# Designing a minibinder for an acyl-CoA thioesterase

The target is an acyl-CoA thioesterase from an Actinomycetes bacterium, possibly one domain of the full protein. Its binding site combines an exposed β-strand edge, a neighboring helix and several loops. Every structure and binding effect described here is inferred by computation, not observed in an experiment.

Target sequence: MPRHQETFRVMWADTDASGRIYFAAIFRWVEAVETGLFRALGTDIFTTGQLPRVHVEADYRLPLRFDDQVELEMTVAKLGTSSLGFQWVGRRDDQVAFEGSHTIVFIGEDGVSAPIPSRERGLLDPAA

Starting binder, 66 residues: DDDYDDEDGHLTFEVIIRLRDEFDPEEQEEFLEQAAELAEEMARDFLEEFPGRVREENILVRVILD

This is the structural model for those sequences.
């Protein structure tokens, strides 16, 4: 199953006045890595299709602060008919600081869920 | 398979945020408030982004101190 990793550094813009990360910053990183995963696979579906996130789980384990460096690894964990599940882990100094999963749904031209296009399915599951 | 549409074709939205055991009690209290506000904001944004595609009864939000 495909995977992608990016490294982020906690910036002041990601934190409150005391330097503690806002939880929302982690989700912006997750979105960036998801986009990077699609780009690495060779698809621009993230620019042309609606891909609502219908399920999100996140576990926070360690506090993060200004200037911490985080390696965020994302893996395609589940490939449904119209849905795509991701798992991800964020590590600071090789310790898990947060981890989670989310699911997106592919929306067709009529605004309802539709099967993942054959091209993208082939990129996501090349062994099939 | 994964069915993220209800019986009427409306989308579902579920968010679960957990704080694990590496935070002191004050951090835990602040986490609960921030996570609840974030989860509600995410749900509101989902409703606004996909109008007519999701019902409030299909939104599940949980924030867990574990």
């Amino acid at each position: 199953m495909p995977r992608h990793q990016e490294t982020f550094r906690v910036m002041w813009a990601d934190t409150d006045a005391s330097g503690r990360i806002y939880f929302a910053a982690i989700f912006r990183w997750v979105e960036a890595v998801e986009t990077g995963l699609f780009r690495a696979l060779g698809t621009d579906i993230f620019t042309t299709g609606q891909l609502p996130r219908v399920h999100v789980e996140a576990d926070y384990r360690l506090p993060l602060r200004f200037d911490d460096q985080v390696e965020l690894e994302m893996t395609v964990a589940k490939l449904g008919t119209s849905s795509l599940g991701f798992q991800w882990v964020g590590r600071r100094d090789d310790q898990v600081a947060f981890e989670g999963s989310h699911t997106i749904v592919f929306i067709g031209e009529d605004g309802v869920s539709a099967p993942i296009p054959s091209r993208e399915r082939g990129l996501l599951d090349p062994a099939a | 398979d994964d069915d993220y549409d209800d019986e009427d074709g409306h989308l579902t939205f579920e968010v679960i945020i957990r704080l694990r055991d590496e935070f002191d009690p004050e951090e835990q209290e602040e986490f609960l408030e921030q996570a609840a506000e974030l989860a509600e904001e995410m749900a509101r944004d989902f409703l606004e982004e996909f109008p007519g595609r999701v019902r409030e009864e299909n939104i599940l939000v949980r924030v867990i101190l574990d």

The binder begins with a strand paired along target residues Val54 to Tyr60 and a helix lying against the target's Phe23, Ala24 and Phe27. Each mutant is built on and compared with the working design, the best one so far. All mutations are in the binder.

## 1. What happens to binding when the binder carries p.Glu14Ser?

Binding probably improves. Serine keeps this strand position's backbone hydrogen bonds to target Val54 and Val56 and its hydrogen bond to His55, giving up only the packing against that histidine. Elsewhere, binder Phe31 and Met42 gain contacts with target Arg20 and Val56, respectively. A short polar side chain seems to suffice here, and Ser14 joins the working design.

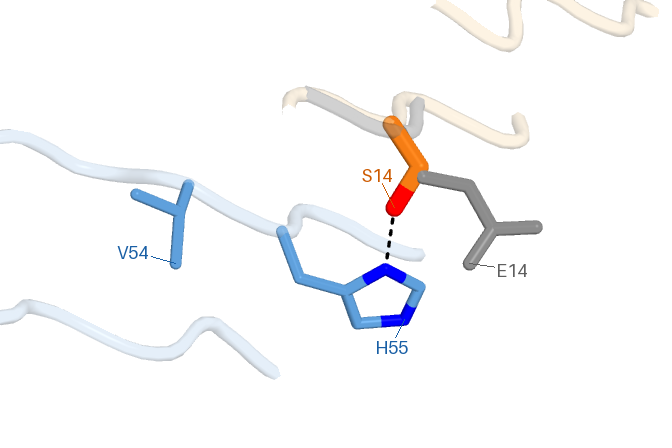
The p.Glu14Ser mutation beside target Val54 and His55, with the old side chain gray, the new one orange and target residues blue. Only one of the repeated predictions is pictured each time, with dashes for its possible hydrogen bonds; a bond that most other predictions lack is treated as absent in the text.

## 2. Would p.Arg18Lys/p.Phe23Met hurt how this binder sticks to the target?

Yes, it is predicted to hurt. In the strand, Lys18 keeps the backbone pairing but loses arginine's salt bridges to target Glu57 and Asp59. The binder's loop residue Phe23 rests against target Tyr60, Arg61, Leu62 and Pro63, whereas flexible methionine finds no stable contact. Either loss could be responsible, and both mutations are dropped.

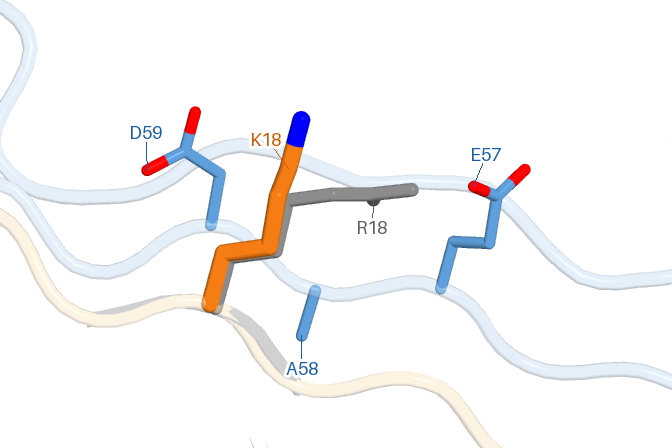
The p.Arg18Lys mutation with target Glu57, Ala58 and Asp59.

## 3. Suppose I introduce p.Glu27Asp. What happens to binding?

Binding is expected to stay put. The shorter aspartate in this loop no longer packs against target Arg20 but still forms the salt bridge, so the extra length appears unimportant. The working design keeps Glu27.

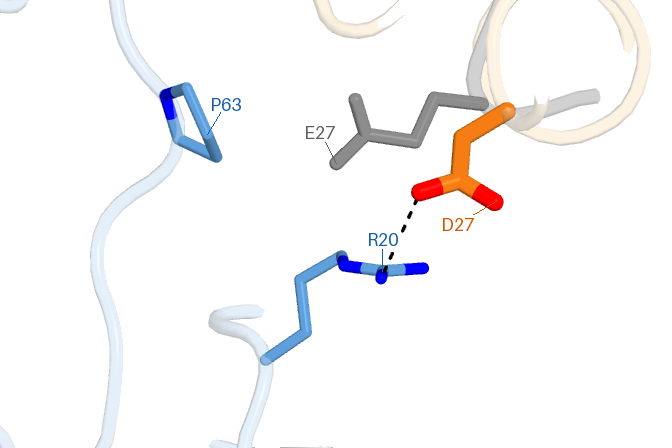
The p.Glu27Asp mutation with target Arg20 and Pro63.

## 4. How does binding respond to p.Phe46Lys/p.Arg53Glu?

It probably deteriorates. Phe46, on the binder's helix, covers nonpolar target Pro52 and Val54; lysine leaves them for the target's positively charged Arg53. In the binder's loop, Glu53 loses contact with target Val112 and cannot donate arginine's hydrogen bond to the Gly111 backbone. Both changes plausibly cost something, and neither is kept.

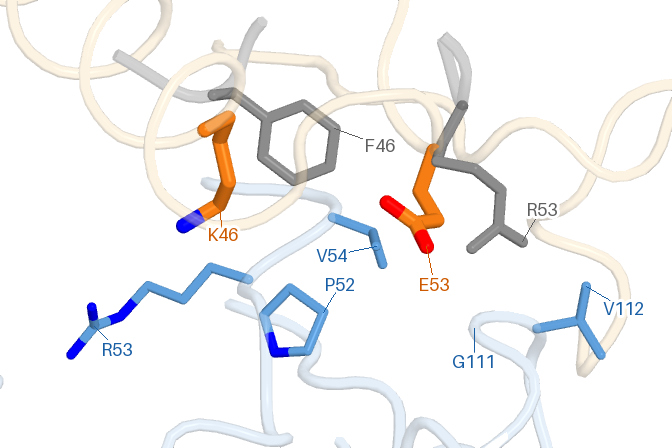
The p.Phe46Lys/p.Arg53Glu mutations among target Pro52, Arg53, Val54, Gly111 and Val112.

## 5. Would p.Arg18Asn/p.Phe31Leu weaken the binder's hold?

No, there is likely no real effect. Asn18 trades both salt bridges for a hydrogen bond to target Asp59, with the backbone pairing intact. On the helix, Leu31 touches target Arg20 and Phe23 just as phenylalanine does. The salt bridges thus look dispensable, casting suspicion on Met23 in mutant 2. The working design is unchanged.

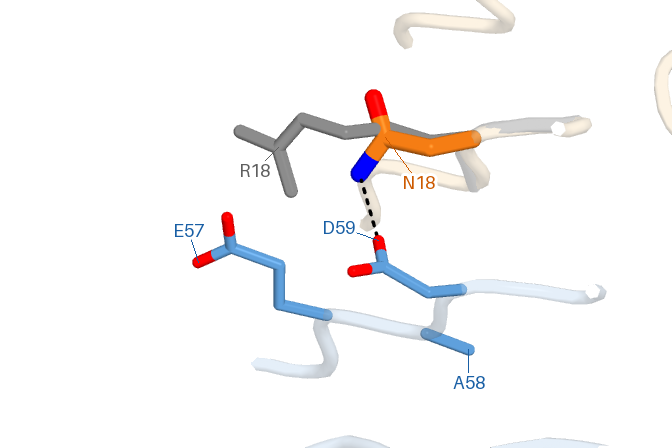
The p.Arg18Asn mutation with target Glu57, Ala58 and Asp59.

## 6. If I introduce p.Asp3Ser/p.Phe13Gln, what happens to binding?

It is predicted to hold steady. Position 3, near the binder's N-terminus, has no lasting target contact with either residue. In the strand, Gln13 exchanges the ring's packing on target Val54 for a hydrogen bond to the target's Arg53 backbone, which may compensate. Neither mutation is adopted.

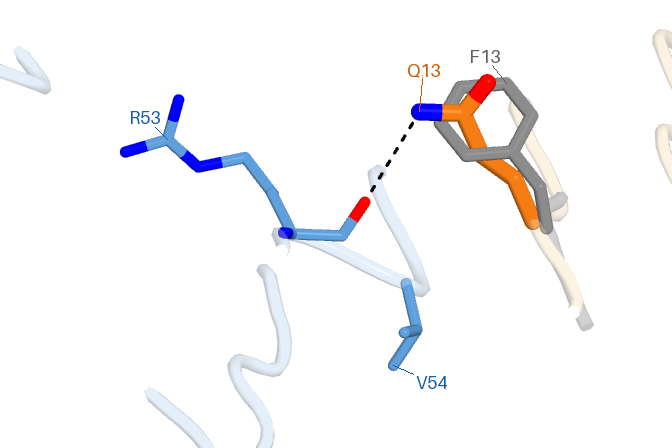
The p.Phe13Gln mutation beside target Arg53 and Val54.

## 7. What happens to binding when the binder carries p.Ser14Glu/p.Arg18Phe?

Binding probably worsens. The restored Glu14 packs against target His55, this time without a hydrogen bond to it. Phe18 keeps the backbone pairing but replaces the salt bridges with a nonpolar ring against acidic Glu57 and Asp59. That looks like a poor match, though undoing the first mutation could alone explain the decline. Ser14 and Arg18 stay.

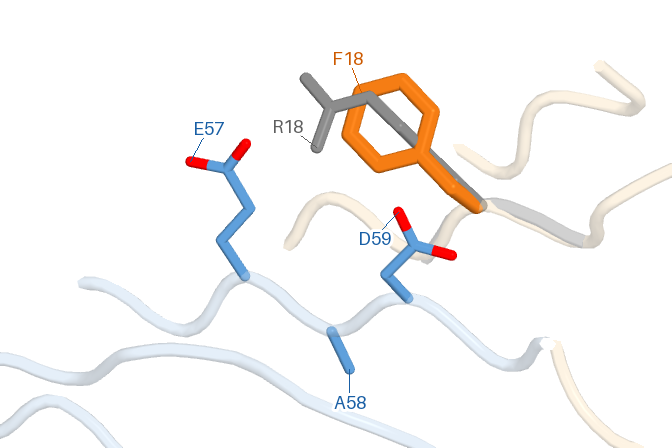
The p.Arg18Phe mutation with target Glu57, Ala58 and Asp59.

## 8. Would p.Tyr4Glu/p.Phe13Ala hurt binding?

Yes, the predicted loss is large. Tyr4, in the N-terminal loop, lies across target Val54, Ser83, Thr103 and Val105. Glutamate loses Ser83 and gains a salt bridge to Lys78, but puts a charge against two valines. Ala13 still touches Val54 with far less bulk, and nearby binder Val15 loses target Val56. Shrinking both rings may leave this patch poorly covered. Both mutations are discarded.

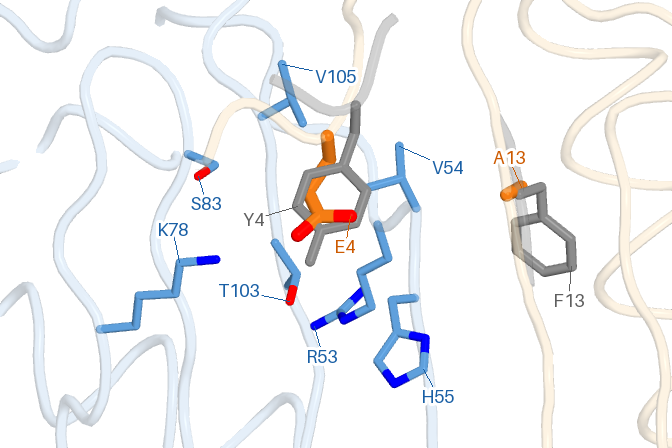
The p.Tyr4Glu/p.Phe13Ala mutations with target residues including Val54, Lys78, Ser83, Thr103 and Val105.

## 9. Say I introduce p.Asp5His/p.Gln34His. What happens to binding?

The prediction barely moves. In the loop, His5 packs against target Ser113 instead of hydrogen bonding to it, while helical His34 keeps glutamine's contact with target Phe23. Binder Arg18 and Glu27 lose salt bridges to target Glu57 and Arg20, respectively, at no evident net cost. The working design stands.

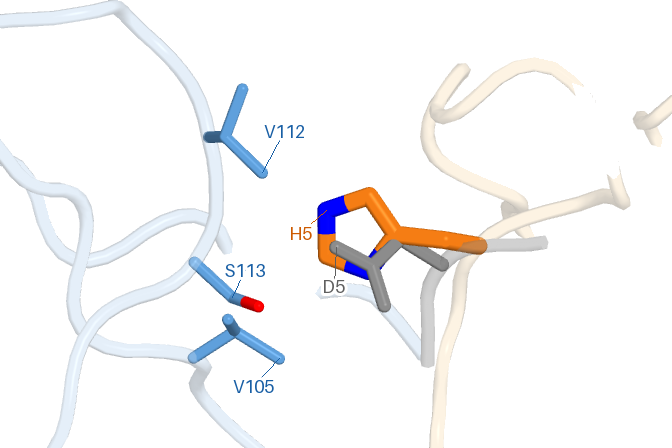
The p.Asp5His mutation near target Val105, Val112 and Ser113.

## 10. What does p.Glu22Ser/p.Phe23Tyr do to binding?

It probably improves it. Loop position 22 only grazes target Arg61, before and after. Tyr23 keeps the contacts from Tyr60 through Pro63 and also reaches the target's Phe23. That wider reach is an attractive explanation, although Ser22 may contribute. Both enter the working design.

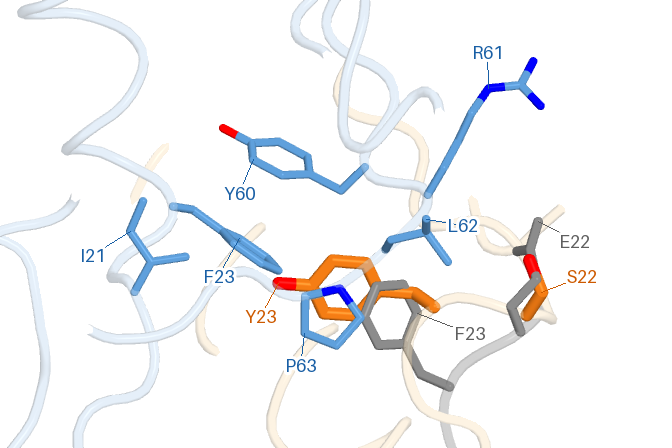
The p.Glu22Ser/p.Phe23Tyr mutations with target Ile21, Phe23 and Tyr60 through Pro63.

## 11. Would p.Tyr23Phe/p.Phe46Trp hurt how the binder sticks?

Yes, binding is expected to weaken. Without its hydroxyl, binder residue 23 no longer reaches target Phe23. Trp46 hydrogen bonds to the target's Arg53 backbone but stops packing on Pro52 and Val54, perhaps because it is too bulky. The two effects cannot be separated, and Tyr23 and Phe46 remain.

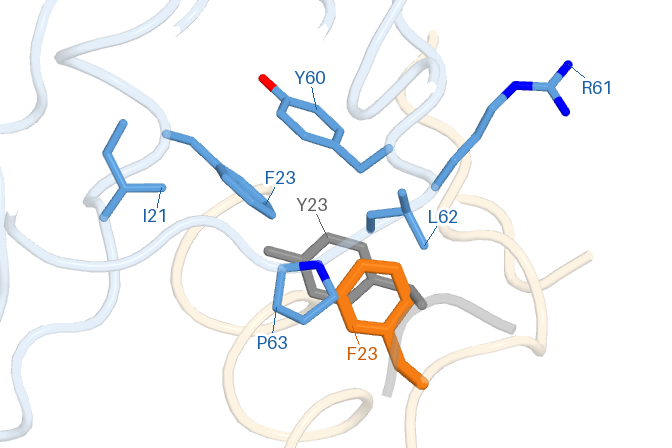
The p.Tyr23Phe mutation with target Ile21, Phe23 and Tyr60 through Pro63.

## 12. If I introduce p.Phe13Ala/p.Ala35Ser, what happens to binding?

Predicted binding falls sharply. Ala13 again touches target Val54, and binder Val15 again loses target Val56. On the helix, polar Ser35 gives up alanine's contact with target Phe23. Ala13 is common to this mutant and mutant 8, making it a suspect, but it is not tested alone. Since glutamine is tolerated there, size may matter more than aromaticity. Neither mutation is kept.

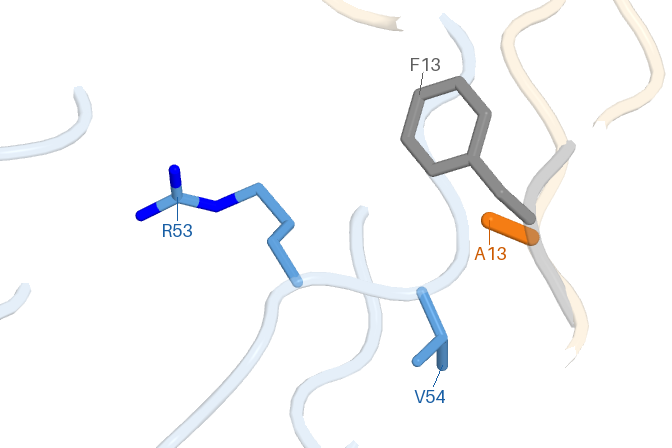
The p.Phe13Ala mutation beside target Arg53 and Val54.

## 13. What happens to binding when the binder carries p.Phe31Asn/p.Gln34Glu?

Binding probably strengthens. Both helix positions stay against target Phe23. Asn31 hydrogen bonds to target Arg20 where phenylalanine only packed, and Glu34 adds a salt bridge to that arginine and a contact with Tyr22. Binder Asp24 also pairs with the arginine as Glu27 lets go. Polar partners appear to suit this charged spot, and both mutations are carried forward.

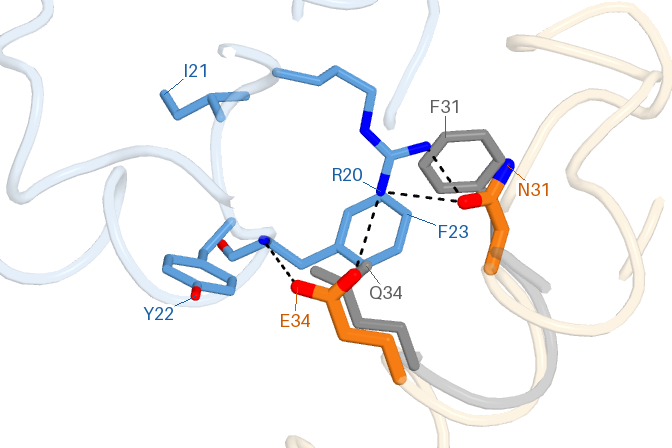
The p.Phe31Asn/p.Gln34Glu mutations with target Arg20, Ile21, Tyr22 and Phe23.

## 14. Would p.Glu27Arg/p.Ala35Leu weaken binding?

No, it should help, according to the prediction. Leu35 reaches both Phe23 and Tyr60 of the target, where alanine touches only the first. Binder Ser22 and Tyr23 also gain hydrogen bonds to the target's Arg61 backbone. However, Arg27 packs against the like-charged target Arg20, which loses its hydrogen bond to binder Asn31 and its salt bridge to Glu34. Fuller nonpolar packing may outweigh those costs, though neither mutation is tested alone. Both join the working design.

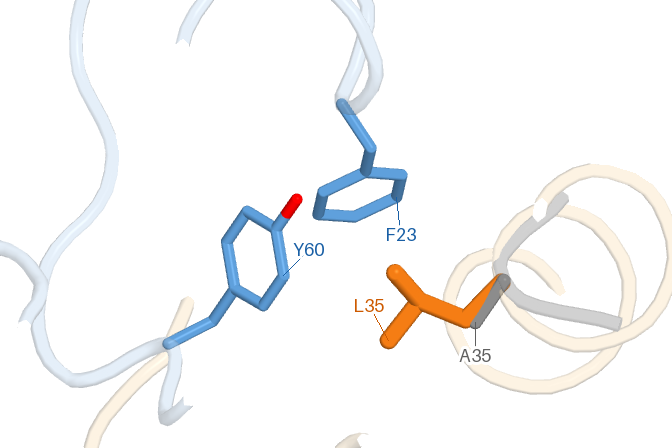
The p.Ala35Leu mutation with target Phe23 and Tyr60.

## 15. Suppose I introduce p.Arg18Lys/p.Arg53Gln. What happens to binding?

It is expected to stay level. Binder Arg18 has no salt bridges in this working design, and lysine preserves its backbone pairing and its packing on target Asp59. Gln53, like arginine, hydrogen bonds to the target's Gly111 backbone, suggesting that a neutral donor is enough. Neither mutation is adopted.

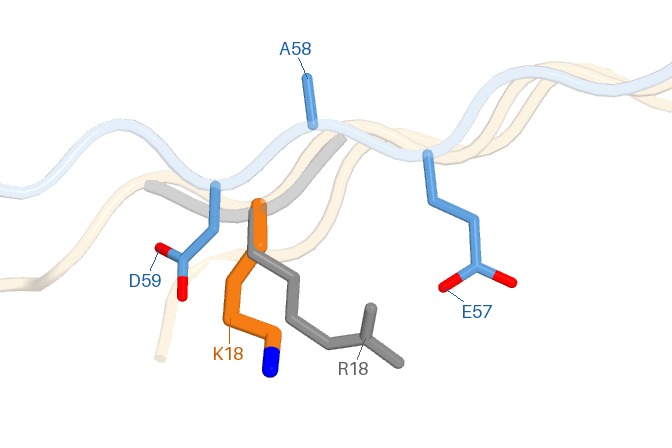
The p.Arg18Lys mutation with target Glu57, Ala58 and Asp59.

## 16. How does binding respond to p.Arg20Lys?

It probably stays the same. At the end of the binder's strand, lysine reproduces arginine's salt bridge to target Asp59, backbone pairing with Tyr60 and packing from Asp59 through Arg61, whose like charge remains close. Either long, positive side chain seems to serve, and the binder keeps Arg20.

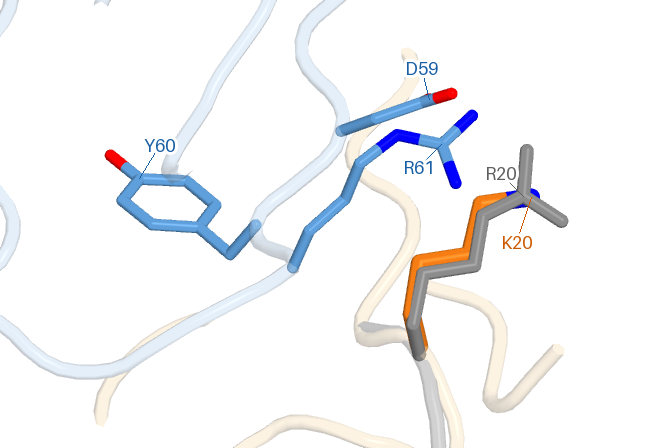
The p.Arg20Lys mutation with target Asp59, Tyr60 and Arg61.

## Which design comes out best?

Mutant 14 does, carrying p.Glu14Ser/p.Glu22Ser/p.Phe23Tyr/p.Glu27Arg/p.Phe31Asn/p.Gln34Glu/p.Ala35Leu. It is predicted to bind far better than the starting design, with a confidently modelled interface.

Final binder: DDDYDDEDGHLTFSVIIRLRDSYDPERQEENLEELAELAEEMARDFLEEFPGRVREENILVRVILD

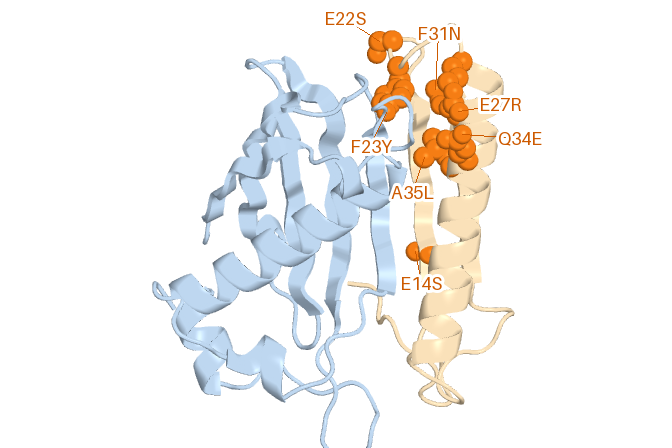
The final complex, with the target pale blue, the binder pale orange and side chains that differ from the start as orange spheres.

## What does this target want from a binder?

The predictions favor a strand that pairs binder positions 14, 16, 18 and 20 with target Val54, Val56, Ala58 and Tyr60. Serine is preferred over glutamate at 14, arginine or lysine works at 20, and 18 accepts arginine, lysine or asparagine.

Around target Phe23 and Tyr60, they favor binder Tyr23 and Leu35, with polar Asn31 and Glu34 nearby, although these gains all come from paired mutations. Around target Pro52 and Val54, they support keeping binder Tyr4, Phe46 and a sizable residue at 13. A hydrogen bond donor at binder position 53 appears to suit the target's Gly111 backbone.

The changes to avoid, each seen only alongside another mutation, are above all alanine at 13 and its partners, glutamate at 4 and serine at 35. Phenylalanine at 18, methionine at 23, lysine or tryptophan at 46 and glutamate at 53 also accompany weaker predicted binding. Overall, the predictions appear to reward backbone pairing and well-fitted packing more consistently than any single salt bridge.